Scientist: How does a helical minibinder grip beta strands that mix greasy side chains with acids and exposed backbone groups? That is the problem at this site on the sporulation protein YabP from Natroniella.

Target: MTENNGAKQNLELYDRKLLNLTGVVEVINFDETKIVLETNLGSLVILGEELHINQLDLDSSKLSVDGYIRELKYDQELHKGGIIKRLFK

Starting binder: MSPEEKAEAKKIGQAFGQLFLLLLRYVKETVLEIRNTLSEEEKQKIYSVLLSRLQNAIEIGEKFEKAEYMSKSQVDFMKIAYESAKKLMKN

Structure prediction before any mutation:
Amino acid sequence: MTENNGAKQNLELYDRKLLNLTGVVEVINFDETKIVLETNLGSLVILGEELHINQLDLDSSKLSVDGYIRELKYDQELHKGGIIKRLFK
Amino acid sequence: MSPEEKAEAKKIGQAFGQLFLLLLRYVKETVLEIRNTLSEEEKQKIYSVLLSRLQNAIEIGEKFEKAEYMSKSQVDFMKIAYESAKKLMKN
């Protein structure tokens, strides 16, 4: 693989009900109201209702979420100060 | 169930979900490491074991769903992850 392909992430949100993402490295946690992802641009938190991961492509690092999407938040401190820190205290 | 019992059930389901995500990472990393380095026969033996481990976890998740320890959405994800692993193995 080439050393640097220029990290890119695309995010497509349709009607606040369908979210398509690229650059997804790993699913860190999820339930019906919250999905936490590691991405090539940092941690991404998706908040909403009735959230469902309906597609995952491990080779191309793509993920699709449907449901009622309320908030998308990139959070560099999530691994150290946020949800992960609370889970290990 | 009482509110306390529901909270404990959710914690157990979330812990199992975390174990599944670790298994999925292991599966992904193993497939990516071997798919271009081992013979087709060797790969298929390893792939069979990895898929069996994922399937066993899904069966437990389905029981957890019936017992309300996990949601249908969480178990659906496990099944989608299984199909994504199979797709990765075909490349």

Colleague: It has to cover the nonpolar patches while giving the polar groups partners. Every structure and binding outcome here is computed, and none is measured.

Scientist: The first mutant of the binder is p.Gln18Met+p.Leu21Phe. Gln18 hydrogen-bonds to target Asn29 and the Ile28 backbone, and Leu21 rests on target Val27. What happens?

Colleague: It is predicted to bind worse than the start. Met18 and Phe21 still touch target Asn29 and Val27, but methionine cannot replace the amide's hydrogen bonds, a plausible cost.

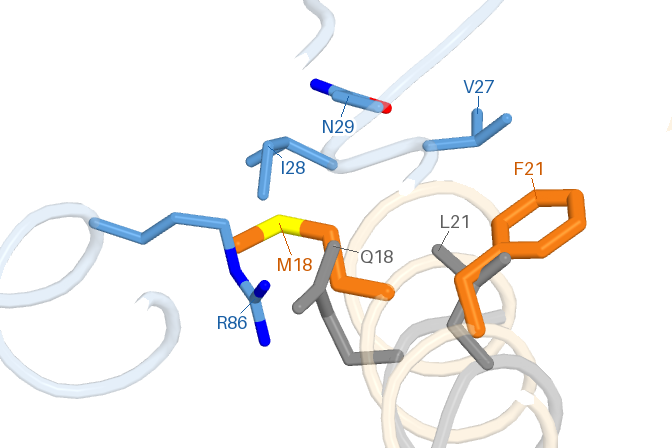
Edits p.Gln18Met+p.Leu21Phe by target Val27, Ile28 and Asn29, with old side chains gray, new ones orange and target residues blue. Here and below, any dashes link polar atoms that lie close in one sampled model; a bond that most other predictions lack is treated as absent in the text.

Scientist: What about p.Leu21Gly+p.Leu22Arg? Leu21 meets target Val27, while Leu22 has no lasting contact.

Colleague: Computed binding goes up, making this the baseline. Both new residues only graze the target, but binder Leu24 and Lys28 now reach target Leu58, and Arg25 reaches target Val25. Removing bulk may let the first helix settle closer.

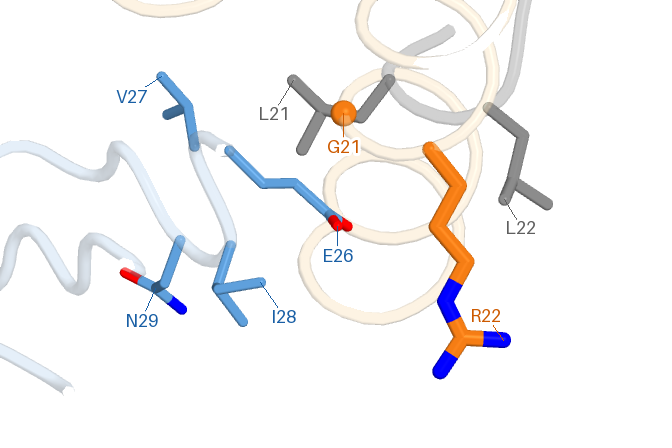
Edits p.Leu21Gly+p.Leu22Arg near target Glu26 and Val27.

Scientist: And p.Gly21Asn+p.Ala81Asp? Gly21 skims target Glu26 and Val27, and Ala81 skims target Leu56.

Colleague: That scores far below the baseline, with no reliable placement on the target. Aspartate beside a leucine may bury an unpaired charge, and asparagine may add crowding.

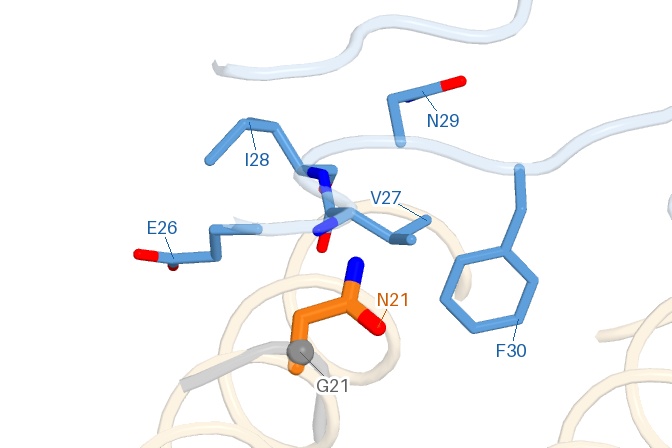
Edit p.Gly21Asn overlaid on the baseline pose, near target Glu26, Val27 and Asn29.

Scientist: Take p.Gly21Asn+p.Phe77Thr. Gly21 grazes the strand, and Phe77 sits among target Val27, Phe30, Ile53 and Leu56.

Colleague: It is predicted to diminish binding sharply. Asn21 hydrogen-bonds to the target's Val27 backbone, but Thr77 reaches only target Phe30 and Ile53. Threonine probably leaves that hydrophobic patch underfilled.

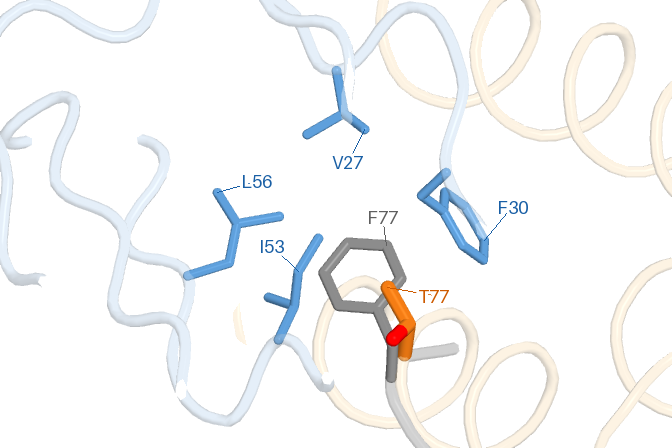
Edit p.Phe77Thr among target Val27, Phe30, Ile53 and Leu56.

Scientist: In p.Gln14His+p.Ala85Phe, Gln14 starts out hydrogen-bonded to target Asp31, and Ala85 brushes target Leu58. How does that fare?

Colleague: Computed binding goes down steeply. His14 switches to target Asn29. Phe85 lies against target Leu58, which binder Leu24 and Lys28 lose, so the ring may displace them.

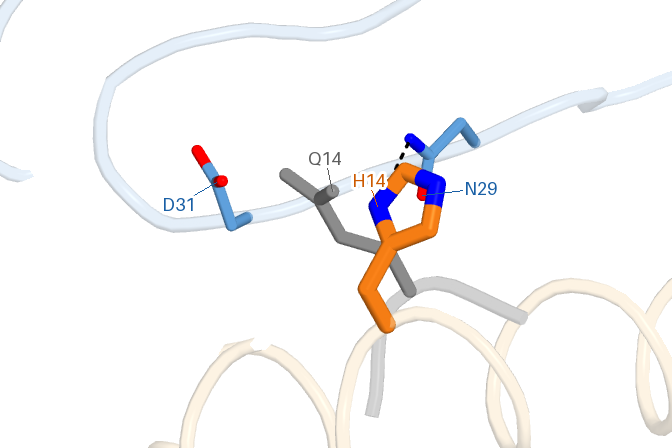
Edit p.Gln14His beside target Asn29 and Asp31.

Scientist: Next is p.Arg25Trp+p.Asp76Arg. Arg25 touches target Val25 and salt-bridges to Glu26, while Asp76 hardly meets target His52.

Colleague: It scores level with the baseline, which stays. Trp25 leans on target Glu26, and Arg76 finds no regular partner. Binder Arg22 takes over the salt bridge, perhaps compensating.

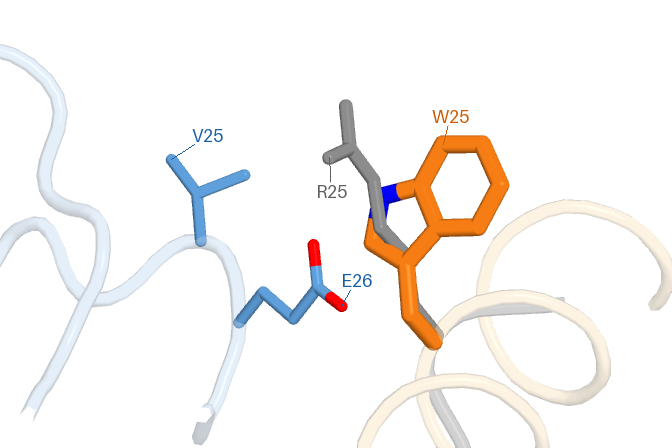
Edit p.Arg25Trp beside target Val25 and Glu26.

Scientist: What of p.Ser73Thr+p.Met78Val+p.Lys87His? On the target, Ser73 touches Glu32 and hydrogen-bonds to the Leu51 backbone, Met78 contacts Phe30, and Lys87 grazes Asp57.

Colleague: The trio is predicted to destabilize the complex. Thr73 touches target Glu32 and His52 but lacks the backbone bond, while Val78 and His87 lose contact. Valine is probably too short to reach Phe30.

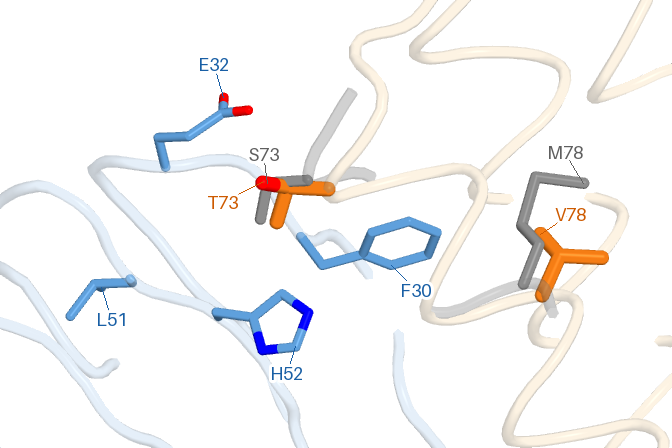
Edits p.Ser73Thr+p.Met78Val near target Phe30, Glu32, Leu51 and His52.

Scientist: Consider p.Ser71Thr+p.Ala81Lys. Ser71, in a loop, hydrogen-bonds to target Glu32, and Ala81 lightly touches target Leu56.

Colleague: This is predicted to bind much worse, and its pose is uncertain. Both charges tried at binder position 81 accompany that result, suggesting a tight, nonpolar spot, though neither comes alone.

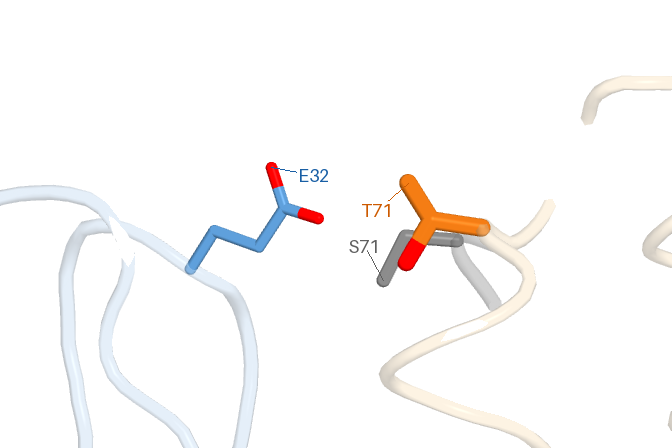
Edit p.Ser71Thr overlaid on the baseline pose, beside target Glu32.

Scientist: And p.Gln14Asn+p.Leu23Phe+p.Ala57Ser? Gln14 bonds to target Asp31, and the other two have no persistent target contact.

Colleague: The combination is predicted to boost binding and becomes the baseline. Asn14 hydrogen-bonds to both target Asn29 and Asp31. Binder Lys10 gains target Asp31 and Thr33, and Arg22 pairs with target Glu26. The shorter amide may fit better, but Phe23 and Ser57, still off the interface, could help indirectly.

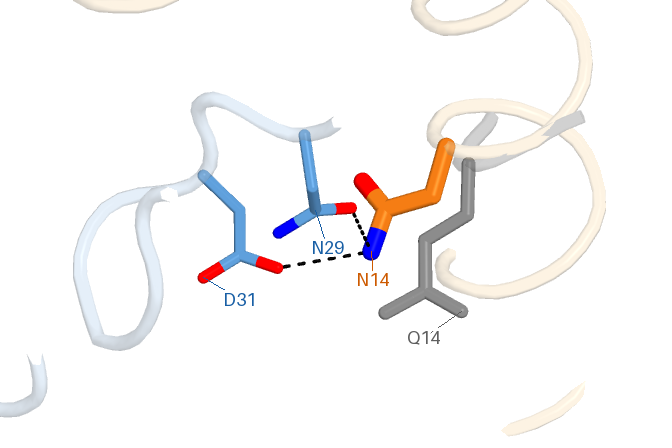
Edit p.Gln14Asn beside target Asn29 and Asp31.

Scientist: Then comes p.Arg22Glu+p.Leu24Tyr, where Arg22 has that salt bridge and Leu24 contacts target Leu58.

Colleague: Computed binding goes down a long way. Glu22 loses the bridge and touches target Leu87, while Tyr24 spans target Leu56 and Leu58. The charge reversal and extra bulk may shift the helix, since binder Lys10 also lets go.

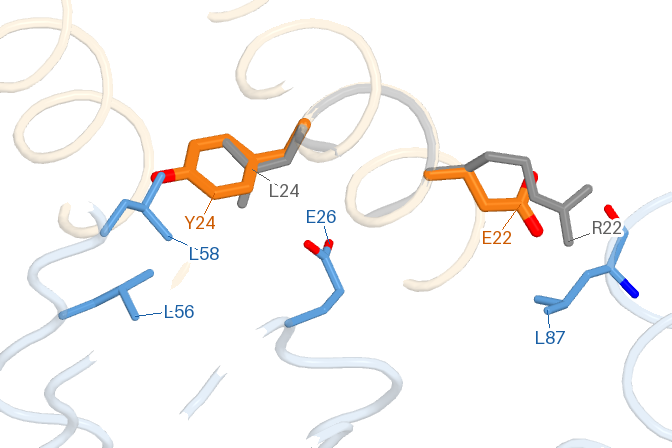
Edits p.Arg22Glu+p.Leu24Tyr near target Glu26, Leu56, Leu58 and Leu87, with the old binder overlaid on the new pose.

Scientist: How about p.Gly17Ile+p.Leu88Glu? Gly17 skims target Ile28 and Phe30, and Leu88 lies against target Leu58 and Asp59.

Colleague: It is predicted to destabilize the complex greatly. Ile17 meets target Phe30, but Asn14's side-chain hydrogen bonds disappear. Glu88 gives up target Leu58 and sits near Asp57 and Asp59, which likely repel it.

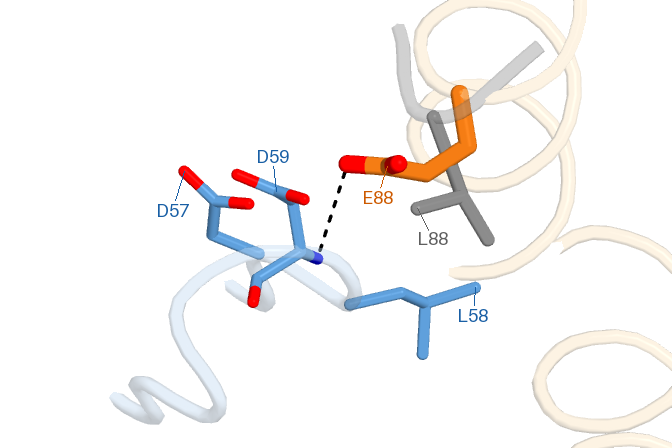
Edit p.Leu88Glu beside target Asp57, Leu58 and Asp59.

Scientist: Now p.Lys28Asn+p.Ser73Thr. Lys28 hydrogen-bonds to target Ser61 and the Leu58 backbone. Ser73 touches target Glu32 and His52 and bonds to the Leu51 backbone.

Colleague: The pair scores below the baseline. Asn28 touches target Leu58 without either bond, presumably lacking the reach. Thr73 trades its backbone bond for bonds to target Glu32 and His52, apparently not enough to compensate.

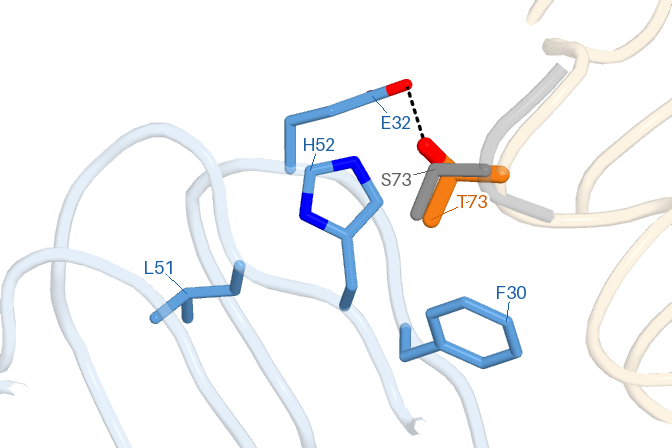
Edit p.Ser73Thr among target Phe30, Glu32, Leu51 and His52.

Scientist: What does p.Leu19Glu+p.Gly21Leu do? Leu19 has no regular target contact, and Gly21 just brushes target Glu26 and Val27.

Colleague: It is predicted to bind worse. Glu19 stays off the interface. Leu21 contacts target Val27 and Asn29, but binder Lys10 loses its partners and Asn14 its bond to target Asn29. The restored bulk may prop the helix away.

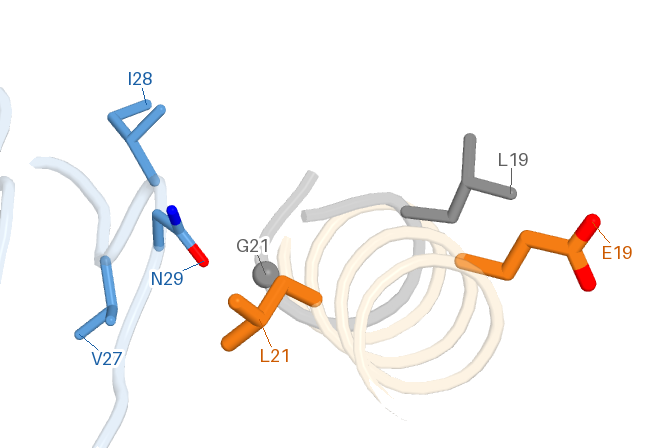
Edits p.Leu19Glu+p.Gly21Leu with target Val27, Ile28 and Asn29.

Scientist: And p.Lys10Glu+p.Ser84Trp? Lys10 engages target Asp31 and Thr33, while Ser84 hydrogen-bonds to the target backbone at Leu56 and Leu58.

Colleague: That scores well below the baseline. Glu10 detaches, plausibly repelled by Asp31. Trp84 covers target Leu56 through Leu58 and bonds to Asp59, but loses the backbone bonds, which probably need a small hydroxyl side chain.

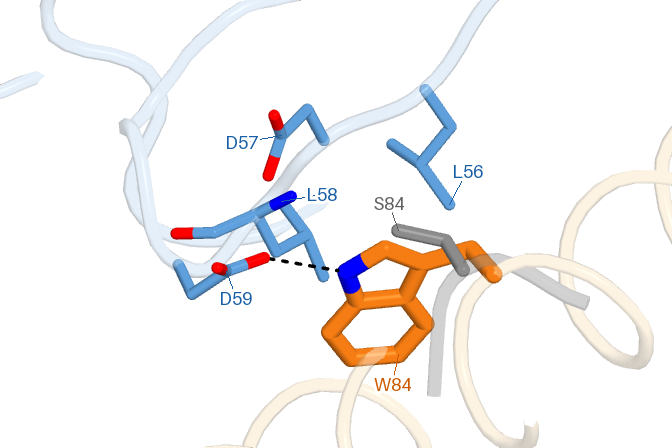
Edit p.Ser84Trp against target Leu56, Asp57, Leu58 and Asp59.

Scientist: Take p.Gln74Tyr+p.Asn91Met. Gln74 touches target Phe30 and Asp31, and Asn91 hydrogen-bonds to target Asp59.

Colleague: These edits are predicted to diminish binding. Tyr74 keeps only target Phe30, Met91 loses contact, and binder Asn14 releases target Asp31. The lost polar pairings seem to outweigh a new salt bridge from Lys10 to that aspartate.

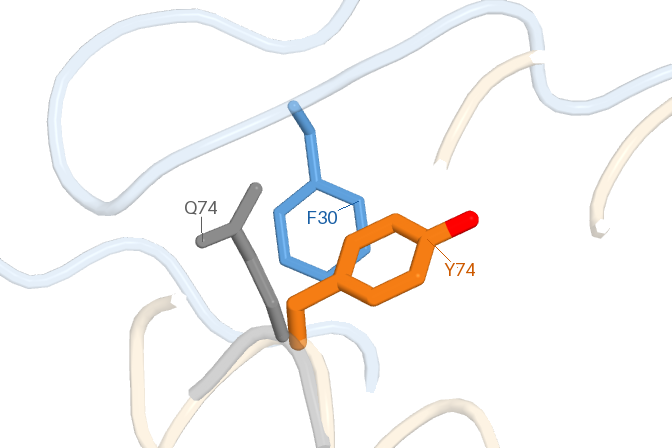
Edit p.Gln74Tyr beside target Phe30, with the old binder overlaid on the new pose.

Scientist: What about p.Lys10Leu+p.Ser73Thr+p.Asn91Ser? Their main hydrogen-bond partners on the target are Thr33, the Leu51 backbone and Asp59, respectively.

Colleague: Computed binding goes down. Leu10 detaches, Ser91 scarcely reaches target Asp59, and binder Asn14 loses its bonds. Thr73 again misses the backbone, perhaps because its methyl group turns the hydroxyl away.

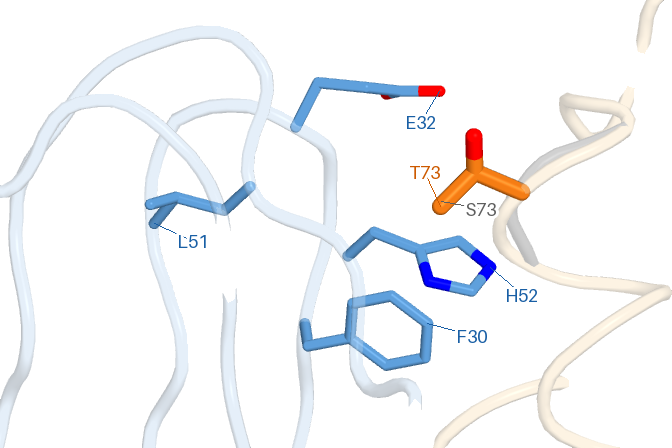
Edit p.Ser73Thr near target Phe30, Glu32, Leu51 and His52, with the old binder overlaid on the new pose.

Scientist: And p.Ser84Leu+p.Leu88Thr+p.Asn91Gln? These residues hold the target's backbone at Leu56 and Leu58, its Leu58 side chain, and its Asp59, respectively.

Colleague: The mutant is predicted to bind far worse, with no dependable pose. Leucine lacks serine's hydroxyl and threonine offers less hydrophobic cover, so this end of the interface may come loose.

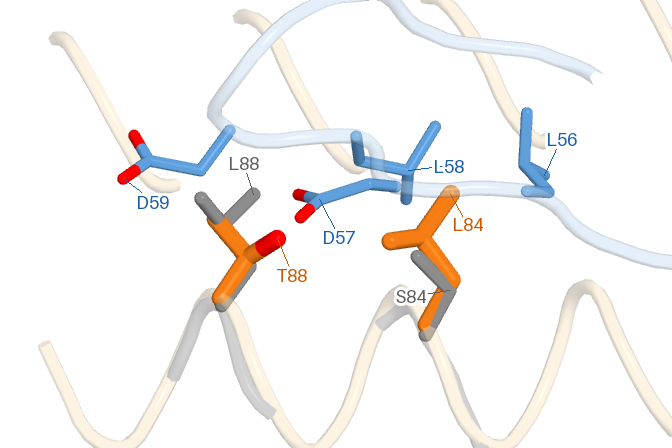
Edits p.Ser84Leu+p.Leu88Thr overlaid on the baseline pose, by target Leu56, Asp57, Leu58 and Asp59.

Scientist: Which design comes out best overall?

Colleague: The one carrying p.Gln14Asn+p.Leu21Gly+p.Leu22Arg+p.Leu23Phe+p.Ala57Ser. It is predicted to bind far better than the start, with a confidently modelled interface.

Final binder: MSPEEKAEAKKIGNAFGQLFGRFLRYVKETVLEIRNTLSEEEKQKIYSVLLSRLQNSIEIGEKFEKAEYMSKSQVDFMKIAYESAKKLMKN

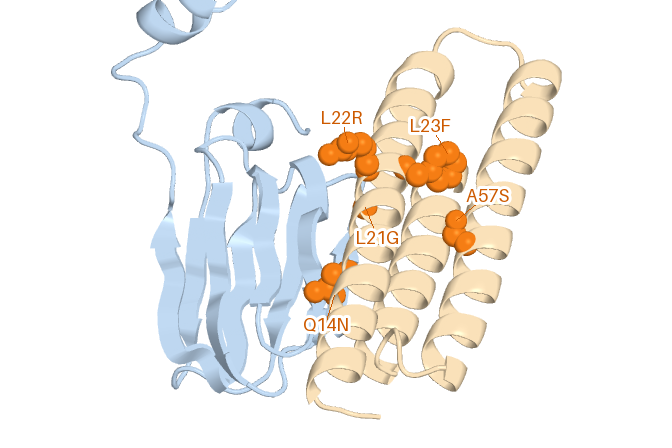
The whole final complex, with the target pale blue, the binder pale orange and side chains that differ from the start as orange spheres.

Scientist: So what does this target want?

Colleague: Edits come in groups, so individual preferences are inferences. The predictions favor a large hydrophobic residue, Phe77, over target Val27, Phe30, Ile53 and Leu56, with Met78 beside it and Leu24 and Leu88 on target Leu58. They favor serines at binder positions 73 and 84 to meet the target backbone, and small residues at 17, 21, 81 and 85.

Around that core, they favor binder Lys10 and Asn14 by target Asn29, Asp31 and Thr33, an arginine pairing with target Glu26, Lys28 reaching target Ser61, and Asn91 at target Asp59. They disfavor acids facing the target's acids, charge at binder position 81, and added bulk that gains local contacts while costing hydrogen bonds.